Interviewer: The target is a tetratricopeptide repeat protein from Gammaproteobacteria, possibly one domain of it.

Target: ATAQTPGLLARALDPQAQPLNEEEMARLALGLRTRLQNDAGNVEGWLMLGRTRMVLGNAGTATGAYANAYRLDPKNRDAALGYA

Starting binder, the heavy-chain and light-chain variable domains of an antibody: VH: QVQLVQSGAEVKKPGASVKVSCKASGYNFARSTIHWVRQAPGQGLEWMGTISLFFLTTNYAQKFQGRVSMTRDTSTSTVYMELSSLRYEDTAVYYCARLTVSKKSLGQEEVYFYLEYWGQGTLVTVSS VL: QSVLTQPASVSGSPGQSITISCTGTSSNLGDSSLVSWYQQHPGKAPKLMIYENSKRPSGVSSRFSGSKSGNTASLTISGLQAEDEADYYCFSGAIFKPPVFGGGTKLTVL

This is the structural model for those sequences.
């Protein structure tokens, strides 16, 4: 896990903070993936990763993250829409 | 200044649905995260779920899975919470609240938050 | 769904100090967890009184203080006043965990 992930996530969720640029979004995606290695059952975590990868234009890897969310919670509408 | 203004009180019959709105102002709505919390008469605060506008995700408390839906309309800076298959025990005041991320010391692996801004509440009464 | 444990009620006389406890588990209120406290008067929305275990928002009286040790957080109100009579809730929220409220404590000022 990168030491910057909690800080990047906090900035992403703070409406008054400077938005993440592309490099920072890429670091967030990497950090989220690393965290999910130790928390693979976390549906919201996979959804966040999927969205982050979509913003980066990485549709293939985004689909993988949404697929994991869908597998864990097939009734999750965000996962179903992201996987599709 | 951050402000959350909710729709007015509603009376519903058992089995119906209710959709409560929460209109935000005074900040960048598209990057906010809104939590919904309810309170039955004489009871405590109960977390229902969250909608993240940055990640475009929802997360619902297990108790409400299958009955709750949270949506947004960015053109009006409004989030909605819809609760279906209403029962008498769903009678409560429903609050929206905006997450504020904690800026606690470096080295933490978790991102903590608190609910700094609250809507005024919406009373939903379920009766025959 | 978990609930943080608070006493159902606490009372004190004007001018006294009282403490409201909030106890959880190592998973929801452990050493690194951050707790916030909310005051709620009848008919009103909750108001943030303490965040990050011990910090006060602007406009909250210094009579309100918070602390946390182990899996227990405490809200202390010194110099009790009639307007402090309200319900008080502790809360722990983290992005990757379900957030949890305490059951609430009714404070009566006698």
């Amino acid at each position: 896990a990168t030491a910057q992930t909690p800080g990047l996530l906090a900035r992403a969720l703070d409406p008054q903070a400077q938005p993440l640029n592309e490099e920072e979004m890429a670091r967030l995606a990497l950090g989220l993936r690393t965290r999910l290695q130790n928390d693979a059952g976390n549906v919201e975590g996979w959804l966040m990763l999927g969205r982050t990868r979509m913003v980066l234009g990485n549709a293939g890897t985004a689909t993988g993250a949404y697929a994991n969310a869908y597998r864990l919670d097939p009734k999750n509408r965000d996962a179903a829409l992201g996987y599709a | 200044q951050v402000q959350l203004v909710q729709s007015g009180a509603e009376v519903k019959k058992p089995g119906a649905s209710v959709k409560v709105s929460c209109k935000a102002s005074g900040y960048n709505f598209a990057r906010s995260t809104i939590h919904w919390v309810r309170q039955a008469p004489g009871q405590g605060l109960e977390w229902m779920g969250t909608i993240s506008l940055f990640f475009l995700t929802t997360n619902y408390a297990q108790k409400f899975q299958g009955r709750v839906s949270m949506t947004r309309d960015t053109s009006t800076s409004t989030v909605y919470m819809e609760l279906s298959s209403l029962r008498y025990e769903d009678t409560a005041v429903y609050y929206c609240a905006r997450l504020t991320v904690s800026k606690k010391s470096l080295g933490q692996e978790e991102v903590y938050f608190y609910l700094e801004y609250w809507g005024q509440g919406t009373l939903v009464t379920v009766s025959s | 769904q978990s609930v943080l444990t608070q006493p159902a009620s606490v009372s004190g006389s004007p001018g006294q100090s009282i403490t409201i406890s909030c106890t959880g588990t190592s998973s929801n209120l452990g050493d690194s967890s951050l707790v916030s406290w909310y005051q709620q008067h009848p008919g009103k929305a909750p108001k943030l009184m303490i965040y990050e275990n011990s910090k006060r928002p602007s406009g909250v009286s210094s009579r309100f203080s918070g602390s946390k040790s182990g899996n227990t957080a405490s809200l202390t109100i010194s110099g009790l006043q009639a307007e402090d009579e309200a319900d008080y809730y502790c809360f722990s929220g983290a992005i990757f965990k379900p957030p949890v409220f305490g059951g609430g404590t009714k404070l009566t000022v006698l």

Nobody has measured binding here; the structures and the effects discussed are both what a structure prediction model puts out. The first step pairs two heavy-chain mutations, R31W and L56E. What do they do to the interaction with the target?

Designer: Counting straight along each chain, heavy-chain Arg31 sits in the first binding loop. Its side chain hydrogen-bonds to the backbone of the target's Arg11, Asp14, Pro15 and Ala17, and it rests against Pro15 and Pro19. Heavy-chain Leu56, in the second loop, lies against the target's Arg51. The pair is predicted to loosen the interaction badly, so the start remains the incumbent. Trp31 still covers both prolines but makes none of the hydrogen bonds, which probably hurts. Glu56 gains a salt bridge with Arg51, so the contacts give no sign that it is to blame, though the two are not tested apart.

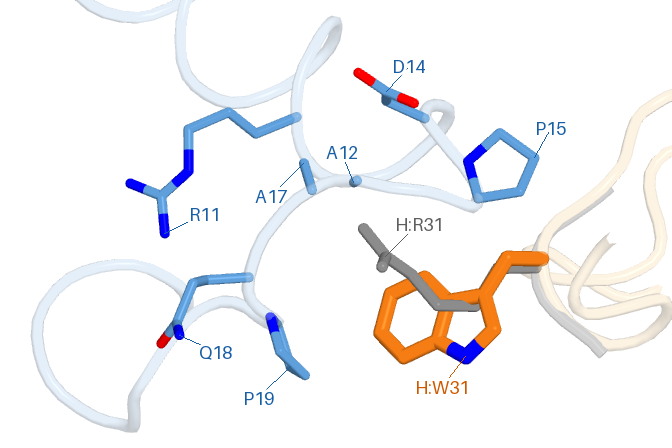
Heavy-chain R31W beside the target's Arg11, Asp14, Pro15, Ala17 and Pro19, with the old side chain gray, the new one orange and the target's residues blue. The close-ups each come from a single predicted structure, whose polar contacts are dashed; some don't hold up in repeat predictions, and the text doesn't count them.

Interviewer: Say F55D and R98Y are engineered into the heavy chain. Gain, loss, or no real change in binding?

Designer: Phe55, in the second loop, is buried against the target's Leu9, Leu13, Met48 and Arg51. Arg98, at the start of the third loop, only grazes Pro15. The model expects a loss, and a large one; the incumbent stays. The complex no longer settles into an arrangement worth trusting, so there are no new contacts to read. A likely reason is that Asp55 puts a charge where an aromatic ring had met mostly nonpolar side chains. R98Y came along, so its share is unknown.

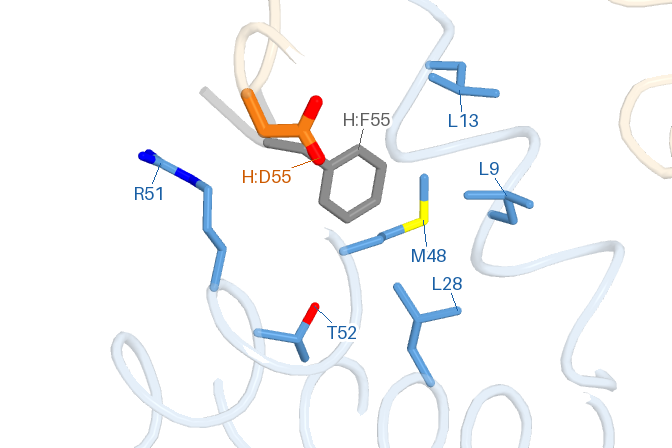
Heavy-chain F55D near the target's Leu9, Leu13, Met48 and Arg51.

Interviewer: Next is a single heavy-chain mutation, Q108L. What happens to affinity for the target?

Designer: Gln108, in the third loop, has only a faint touch on the target's Pro6. Predicted affinity holds about steady, and the incumbent is kept. Leu108 does find nonpolar company, reaching the target's Leu9, Gly31 and Leu32, and heavy-chain Phe55 adds Leu28. Elsewhere, heavy-chain Glu110 drops its salt bridge with Arg35, heavy-chain Val111 leaves Pro6 and light-chain Ile95 leaves Leu9. The new contacts may simply be paid for by the lost ones.

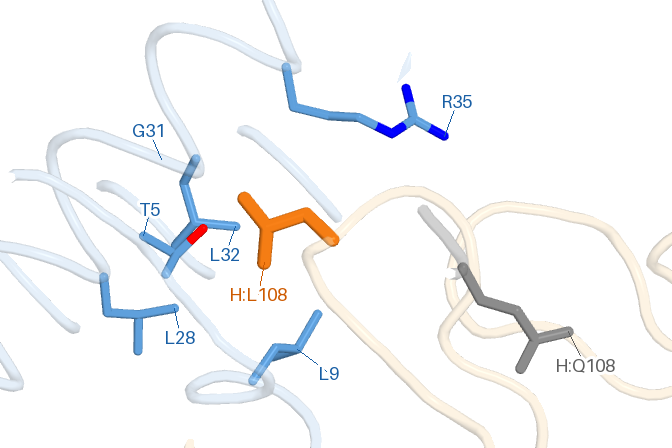
Heavy-chain Q108L, with the old binder laid onto the new pose, near the target's Leu9, Gly31 and Leu32.

Interviewer: Now Y27M with F55L, both heavy-chain. Harmful or helpful to the complex?

Designer: Tyr27, in the first loop, rests on the target's Pro15. Phe55 is the same ring as before, against Leu9, Leu13, Met48 and Arg51. The modelled verdict is harmful, by a wide margin, and the incumbent stands. Met27 has no lasting contact, while Leu55 keeps Leu13 and Met48 but gives up Leu9 and Arg51. Leucine is nonpolar yet smaller than phenylalanine, so it probably fills less of the space. Which mutation costs more can't be told from this step.

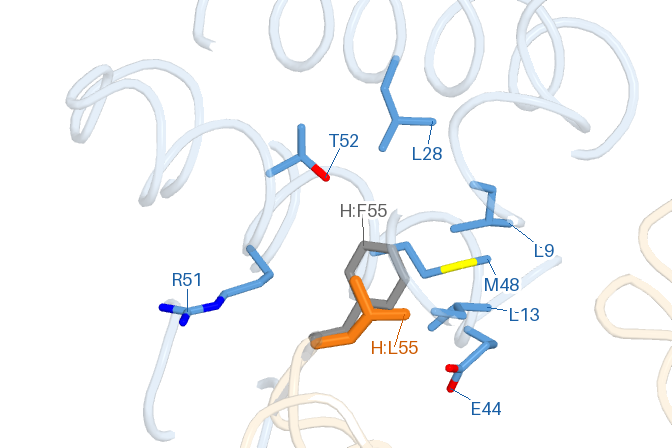
Heavy-chain F55L near the target's Leu9, Leu13, Met48 and Arg51.

Interviewer: T57H, alone, in the heavy chain's second loop. How would you describe its impact on binding?

Designer: Thr57 is a small side chain lying against the target's Leu47. The impact is positive, most likely: the prediction is plainly better, and T57H is carried forward in a new incumbent. His57 still covers Leu47, and now also packs against Glu44 and Asp78 and hydrogen-bonds to Glu44. Light-chain Ile95 loses Leu9 along the way. A larger ring with polar nitrogens plausibly suits a spot where a leucine sits between two acids.

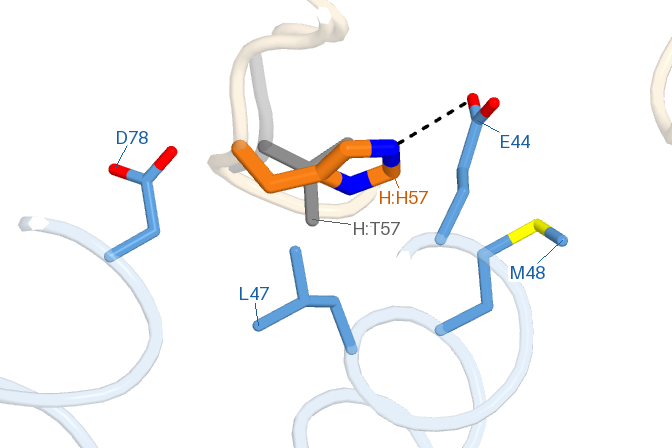
Heavy-chain T57H near the target's Glu44, Leu47 and Asp78.

Interviewer: On top of that, V101P and G107R, both in the heavy chain's third loop. Is the binder likely to become stickier toward the target?

Designer: Val101 sits against the target's Ala10 and Leu13, and Gly107 has no steady contact. Yes, likely stickier; the model puts the pair plainly ahead, and both mutations join the incumbent. Pro101 keeps Ala10 and Leu13 and adds Asp14. Arg107 still holds nothing on the target. Nearby, heavy-chain Arg98 gains a hydrogen bond to Gln16, and Glu109 now packs on Arg35. Proline is compact, nonpolar and rigid, which may help here, but the step doesn't separate it from G107R.

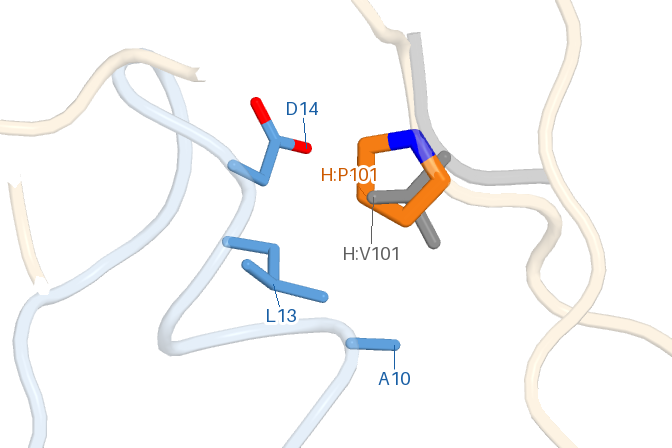
Heavy-chain V101P near the target's Ala10, Leu13 and Asp14.

Interviewer: Over to the light chain: I95V, in its third loop. What does it do to the interaction?

Designer: Ile95 packs on the target's Leu13 and Met48. Nothing notable is predicted; the interaction holds and the incumbent is unchanged. Val95 keeps Met48 and lets go of Leu13. The two side chains are both nonpolar and differ only slightly in size, which probably explains the small effect.

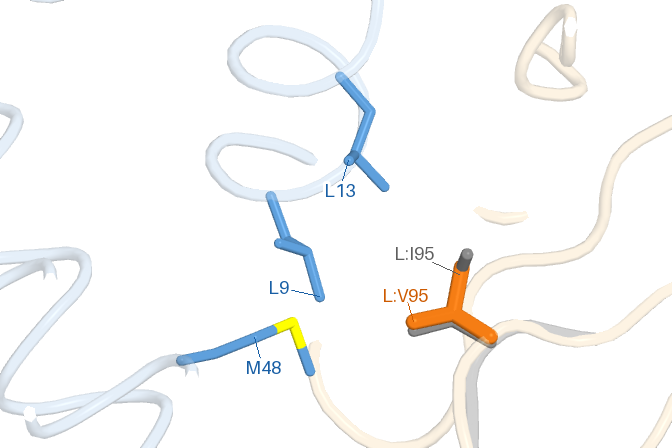
Light-chain I95V near the target's Leu13 and Met48.

Interviewer: Say two lysines go into the heavy chain's third loop, L106K and E109K. Gain, loss, or no real change?

Designer: Leu106 lightly brushes the target's Pro6. Glu109 packs on Arg35 and hydrogen-bonds to it through its backbone. The model sees no real change, so the incumbent carries on. Lys106 grazes Gly7, and Lys109 is left with glancing touches on Pro6 and Arg35. Heavy-chain His57 picks up Met48, while heavy-chain Asn59 stops packing on Glu44 and light-chain Phe96 loses its backbone hydrogen bond to Asn42. Placing a positive charge near Arg35 would normally look unwise, and the contacts don't explain why it appears to cost so little.

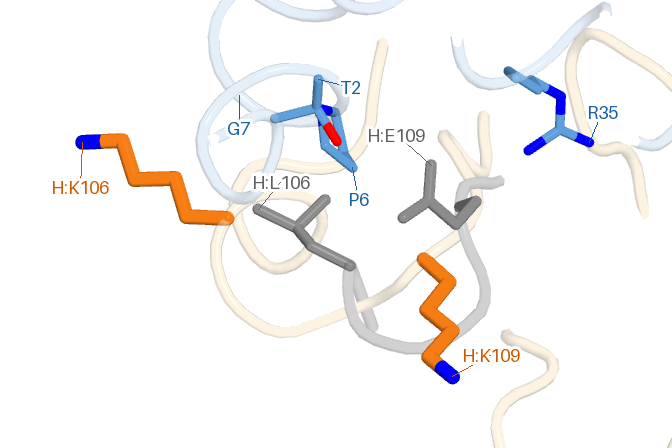
Heavy-chain E109K and L106K near the target's Pro6, Gly7 and Arg35.

Interviewer: N28T and L106S, again heavy-chain. What happens to affinity?

Designer: Asn28, in the first loop, just reaches the target's Pro15, and Leu106 just reaches Pro6. Affinity is expected to hold steady, and the incumbent stays. Thr28 touches Pro15 as lightly as before, Ser106 has no lasting contact, and heavy-chain Arg31 loses its hydrogen bond to the backbone of Arg11. Since neither original side chain had much of a grip, there was probably little to lose.

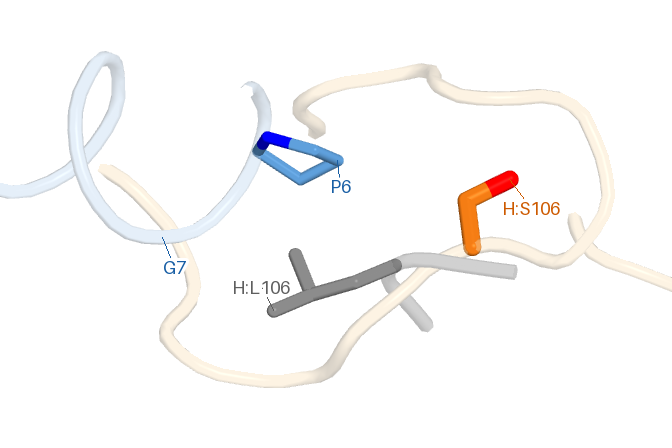
Heavy-chain L106S near the target's Pro6 and Gly7.

Interviewer: Back to position 57 in the heavy chain, with H57R. Harmful or helpful?

Designer: In the incumbent, His57 hydrogen-bonds to the target's Glu44 and packs on Leu47 and Asp78. The change is predicted to be harmful, plainly though not drastically, so histidine stays. Arg57 still lies against Glu44 and Leu47, but the hydrogen bond and the contact with Asp78 are gone. Positive charge next to two acids sounds attractive, so charge alone can't account for this. Losing the flat ring is a likelier reason.

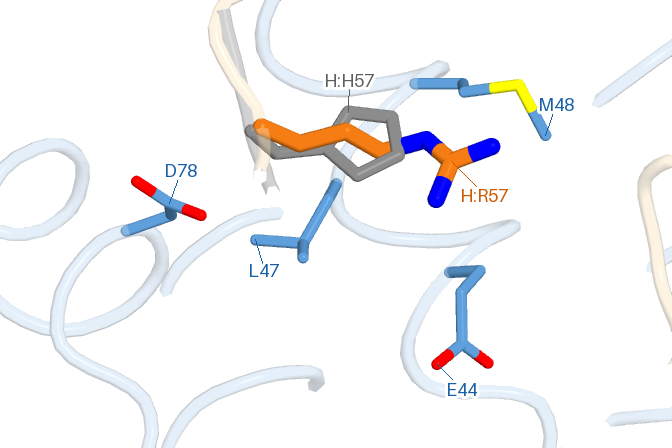
Heavy-chain H57R near the target's Glu44, Leu47 and Asp78.

Interviewer: The same position again, H57Y, together with heavy-chain L56I. What is the impact on binding?

Designer: Leu56 packs on the target's Arg51, and His57 has the contacts just described with Glu44, Leu47 and Asp78. The impact is negligible, most likely, and the incumbent is kept. Ile56 stays on Arg51. Tyr57 covers Glu44, Leu47 and Asp78, adds Met48, and forgoes the hydrogen bond. Another aromatic ring with a polar group seems to serve about as well here, and isoleucine is a close match for leucine.

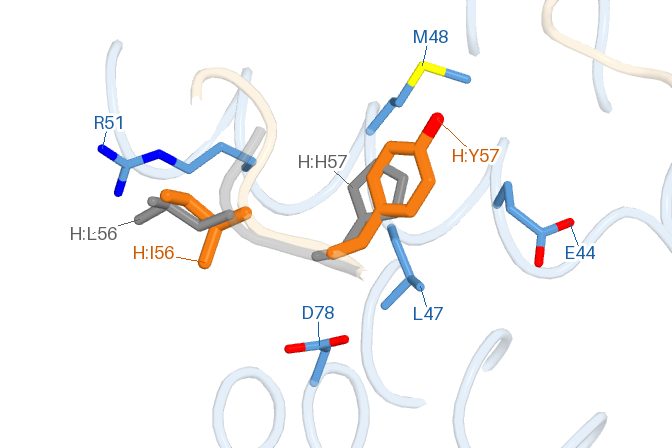
Heavy-chain H57Y and L56I near the target's Glu44, Leu47, Met48, Arg51 and Asp78.

Interviewer: T58D and P101R, both heavy-chain. Stickier toward the target, or not?

Designer: Thr58, in the second loop, hydrogen-bonds to the target's Asp78 through both backbone and side chain. Pro101 packs on Ala10, Leu13 and Asp14. No, likely far less sticky; the incumbent survives. Asp58 keeps backbone hydrogen bonds, to Asn76 and Asp78, but sets its negative charge close to that of Asp78, a probable source of repulsion. Arg101 gains a salt bridge with Asp14 and a hydrogen bond to the backbone of Ala10, yet leaves Leu13. How the damage divides between them is unresolved.

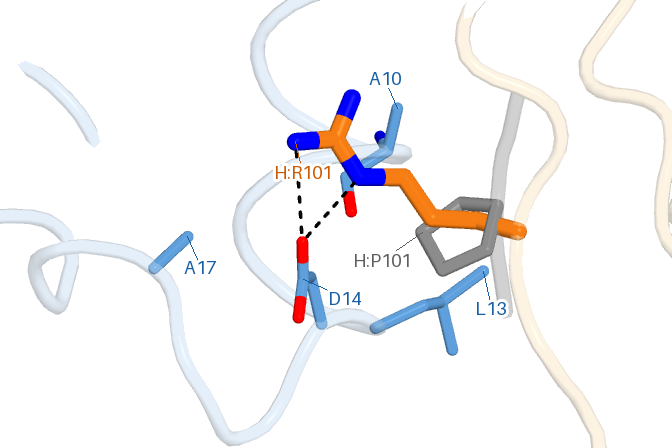
Heavy-chain P101R near the target's Ala10, Leu13 and Asp14.

Interviewer: S32L, in the heavy chain's first loop. What does it do to the interaction?

Designer: Ser32 barely meets the target's Pro15. By the model's estimate the interaction holds, with nothing notable either way, and the incumbent remains. Leu32 packs properly on Pro15, as a larger nonpolar side chain can. Against that, heavy-chain Arg98 loses its hydrogen bond to Gln16, and Asn59 and Glu109 lose their packing on Glu44 and Arg35. Those losses may cancel the gain.

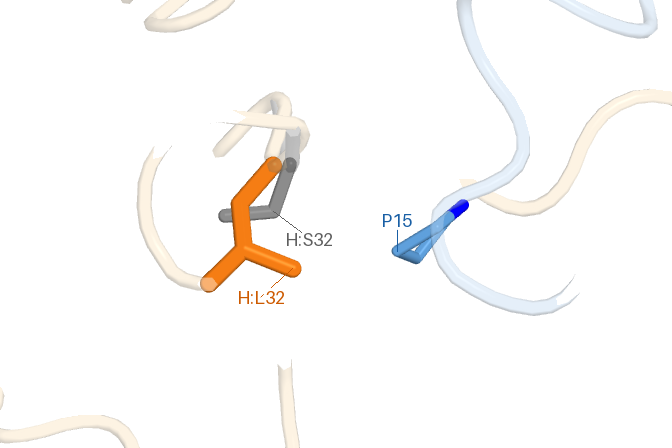
Heavy-chain S32L near the target's Pro15.

Interviewer: Say F55M and Y117F are engineered into the heavy chain. Gain, loss, or no real change?

Designer: Phe55 still fills the space by Leu9, Leu13, Met48 and Arg51 of the target, and Tyr117, late in the third loop, skims Gln16. A loss is predicted, clear but not extreme, and the incumbent holds its place. Met55 keeps all of those neighbours except Leu9, and Phe117 has no steady contact. Methionine is nonpolar but lacks the aromatic ring, which may be what is missed, with Y117F as a possible contributor.

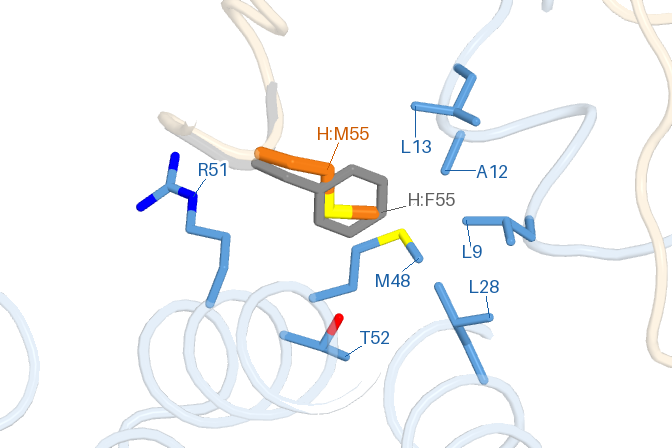
Heavy-chain F55M near the target's Leu9, Leu13, Met48 and Arg51.

Interviewer: One from each chain now: heavy-chain F54N and light-chain F96E. What happens to affinity?

Designer: Heavy-chain Phe54 packs on the target's Ala12 and Met25. Light-chain Phe96, in the third loop, packs on Leu9, Arg35 and Met48, with a backbone hydrogen bond to Asn42. Computed affinity falls steeply, and the incumbent stays. Asn54 swaps its packing for a hydrogen bond to the backbone of Ala12. Glu96 forms a salt bridge with Arg35 and still packs on Met48, but abandons Leu9. Two aromatic rings give way to polar side chains beside nonpolar neighbours, a likely cost, though not one that can be split between them.

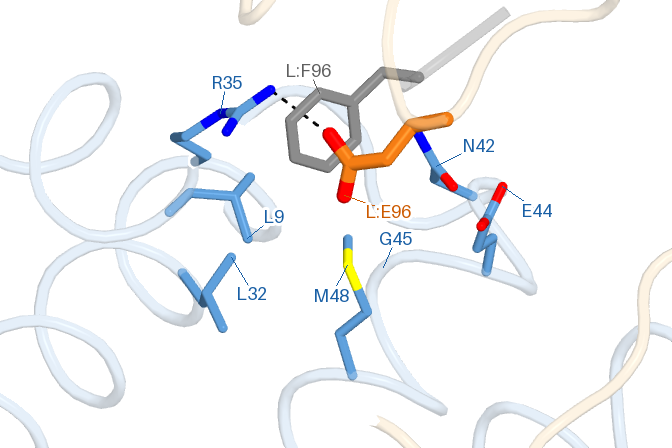
Light-chain F96E near the target's Leu9, Arg35, Asn42, Gly45 and Met48.

Interviewer: P101Q and V111I, both in the heavy chain's third loop. Harmful or helpful?

Designer: Pro101 packs on the target's Ala10, Leu13 and Asp14, and Val111 on Pro6, Leu9 and Ala10. Harmful, the model suggests, and heavily so; neither is kept. Gln101 hydrogen-bonds to Asp14 and to the backbone of Ala10 but loses Leu13. Ile111 loses Ala10, and heavy-chain Arg31 and Arg98 shed some of their own contacts. A polar side chain next to Leu13 is a plausible weakness, but V111I may matter as well.

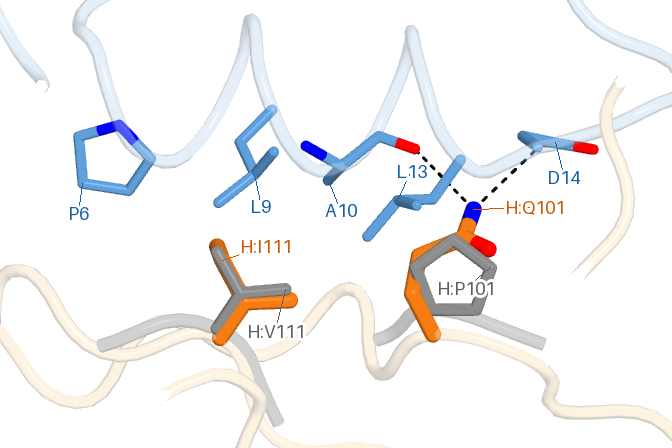
Heavy-chain P101Q and V111I near the target's Pro6, Leu9, Ala10, Leu13 and Asp14.

Interviewer: Q108L returns, this time with S52Y in the heavy chain's second loop. How would you describe the impact?

Designer: In the incumbent, neither Ser52 nor Gln108 has a steady contact with the target. The impact is positive, most likely, and plainly so; both mutations are carried into a new incumbent. Tyr52 packs on Leu13, Glu44 and Met48 and hydrogen-bonds to Glu44, while Leu108 rests on Gly31. A tyrosine can offer both a ring and a polar group, which fits those neighbours. Q108L alone made little difference in the starting design, so S52Y looks the likelier contributor, but it isn't tested by itself.

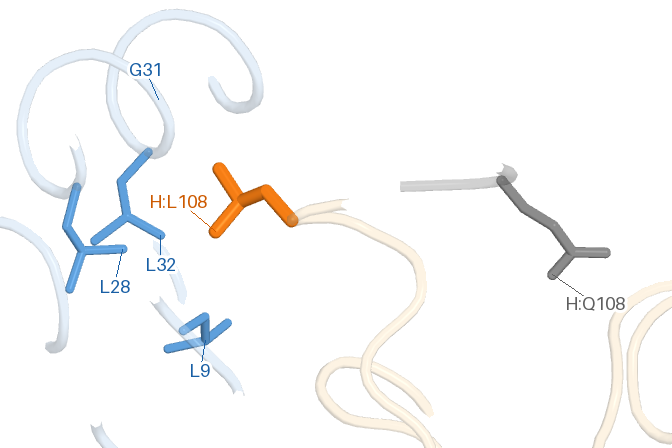
Heavy-chain Q108L, with the old binder laid onto the new pose, near the target's Leu9, Leu28, Gly31 and Leu32.

Interviewer: And Y27H, in the heavy chain's first loop. Stickier or not?

Designer: Tyr27 packs on the target's Pro15. Likely unchanged, according to the prediction, so the incumbent keeps its tyrosine. His27 has no steady contact with the target. The packing on Pro15 was evidently worth little to the model, perhaps because heavy-chain Arg31 covers the same proline.

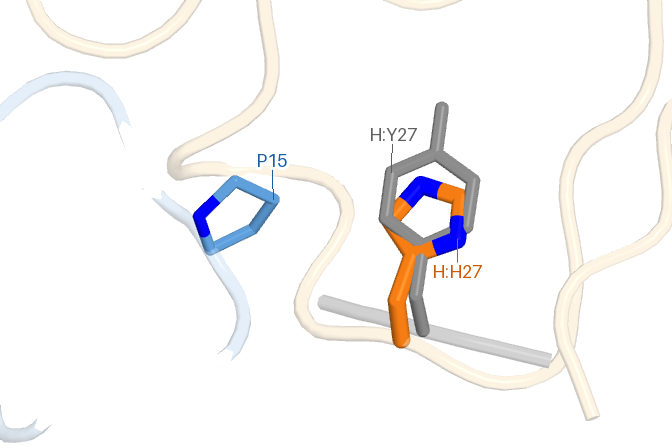
Heavy-chain Y27H near the target's Pro15.

Interviewer: Where does that leave the best design?

Designer: It is the incumbent carrying heavy-chain S52Y, T57H, V101P, G107R and Q108L, with the light chain untouched. It is predicted to be far better than the start, though whether it binds is unknown.

Best design, heavy chain and light chain: VH: QVQLVQSGAEVKKPGASVKVSCKASGYNFARSTIHWVRQAPGQGLEWMGTIYLFFLHTNYAQKFQGRVSMTRDTSTSTVYMELSSLRYEDTAVYYCARLTPSKKSLRLEEVYFYLEYWGQGTLVTVSS VL: QSVLTQPASVSGSPGQSITISCTGTSSNLGDSSLVSWYQQHPGKAPKLMIYENSKRPSGVSSRFSGSKSGNTASLTISGLQAEDEADYYCFSGAIFKPPVFGGGTKLTVL

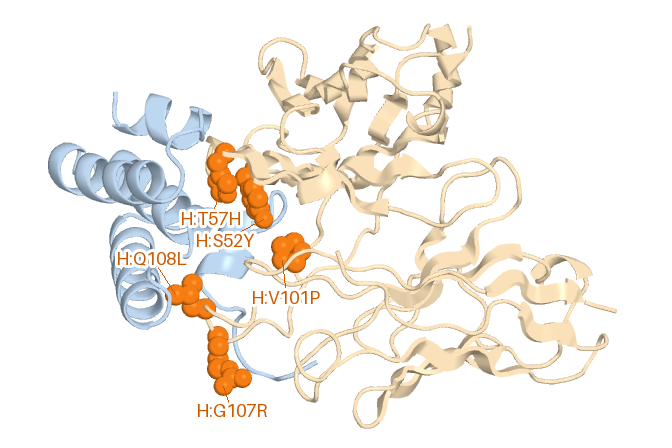
The whole final complex, target pale blue and binder pale orange, with the side chains that differ from the start as orange spheres.

Interviewer: So what does this target want from a binder?

Designer: The predictions favor nonpolar bulk over the target's Leu9, Leu13 and Met48. Heavy-chain position 55 wants an aromatic ring: aspartate, leucine and methionine all come out worse there, though each arrived with a partner. Light-chain Phe96 and heavy-chain Phe54 are best left aromatic, on the evidence of one joint step. Heavy-chain 101 favors a compact nonpolar residue, since arginine and glutamine both appear in steps that fail badly.

Beside Glu44 and Asp78, the predictions favor rings that also carry polar groups: histidine or tyrosine at heavy-chain 57, and probably tyrosine at 52. Arginine at 57 is worse despite its charge, and an acid at 58, facing Asp78, is best avoided. Near Pro15, keeping heavy-chain Arg31 for its hydrogen bonds to the target's backbone is the cautious choice.

Heavy-chain 27, 32 and 106 and light-chain 95 tolerate the modest changes tried, so they offer less to gain. The broader lesson is that a new salt bridge or hydrogen bond doesn't reliably repay lost nonpolar packing in these predictions.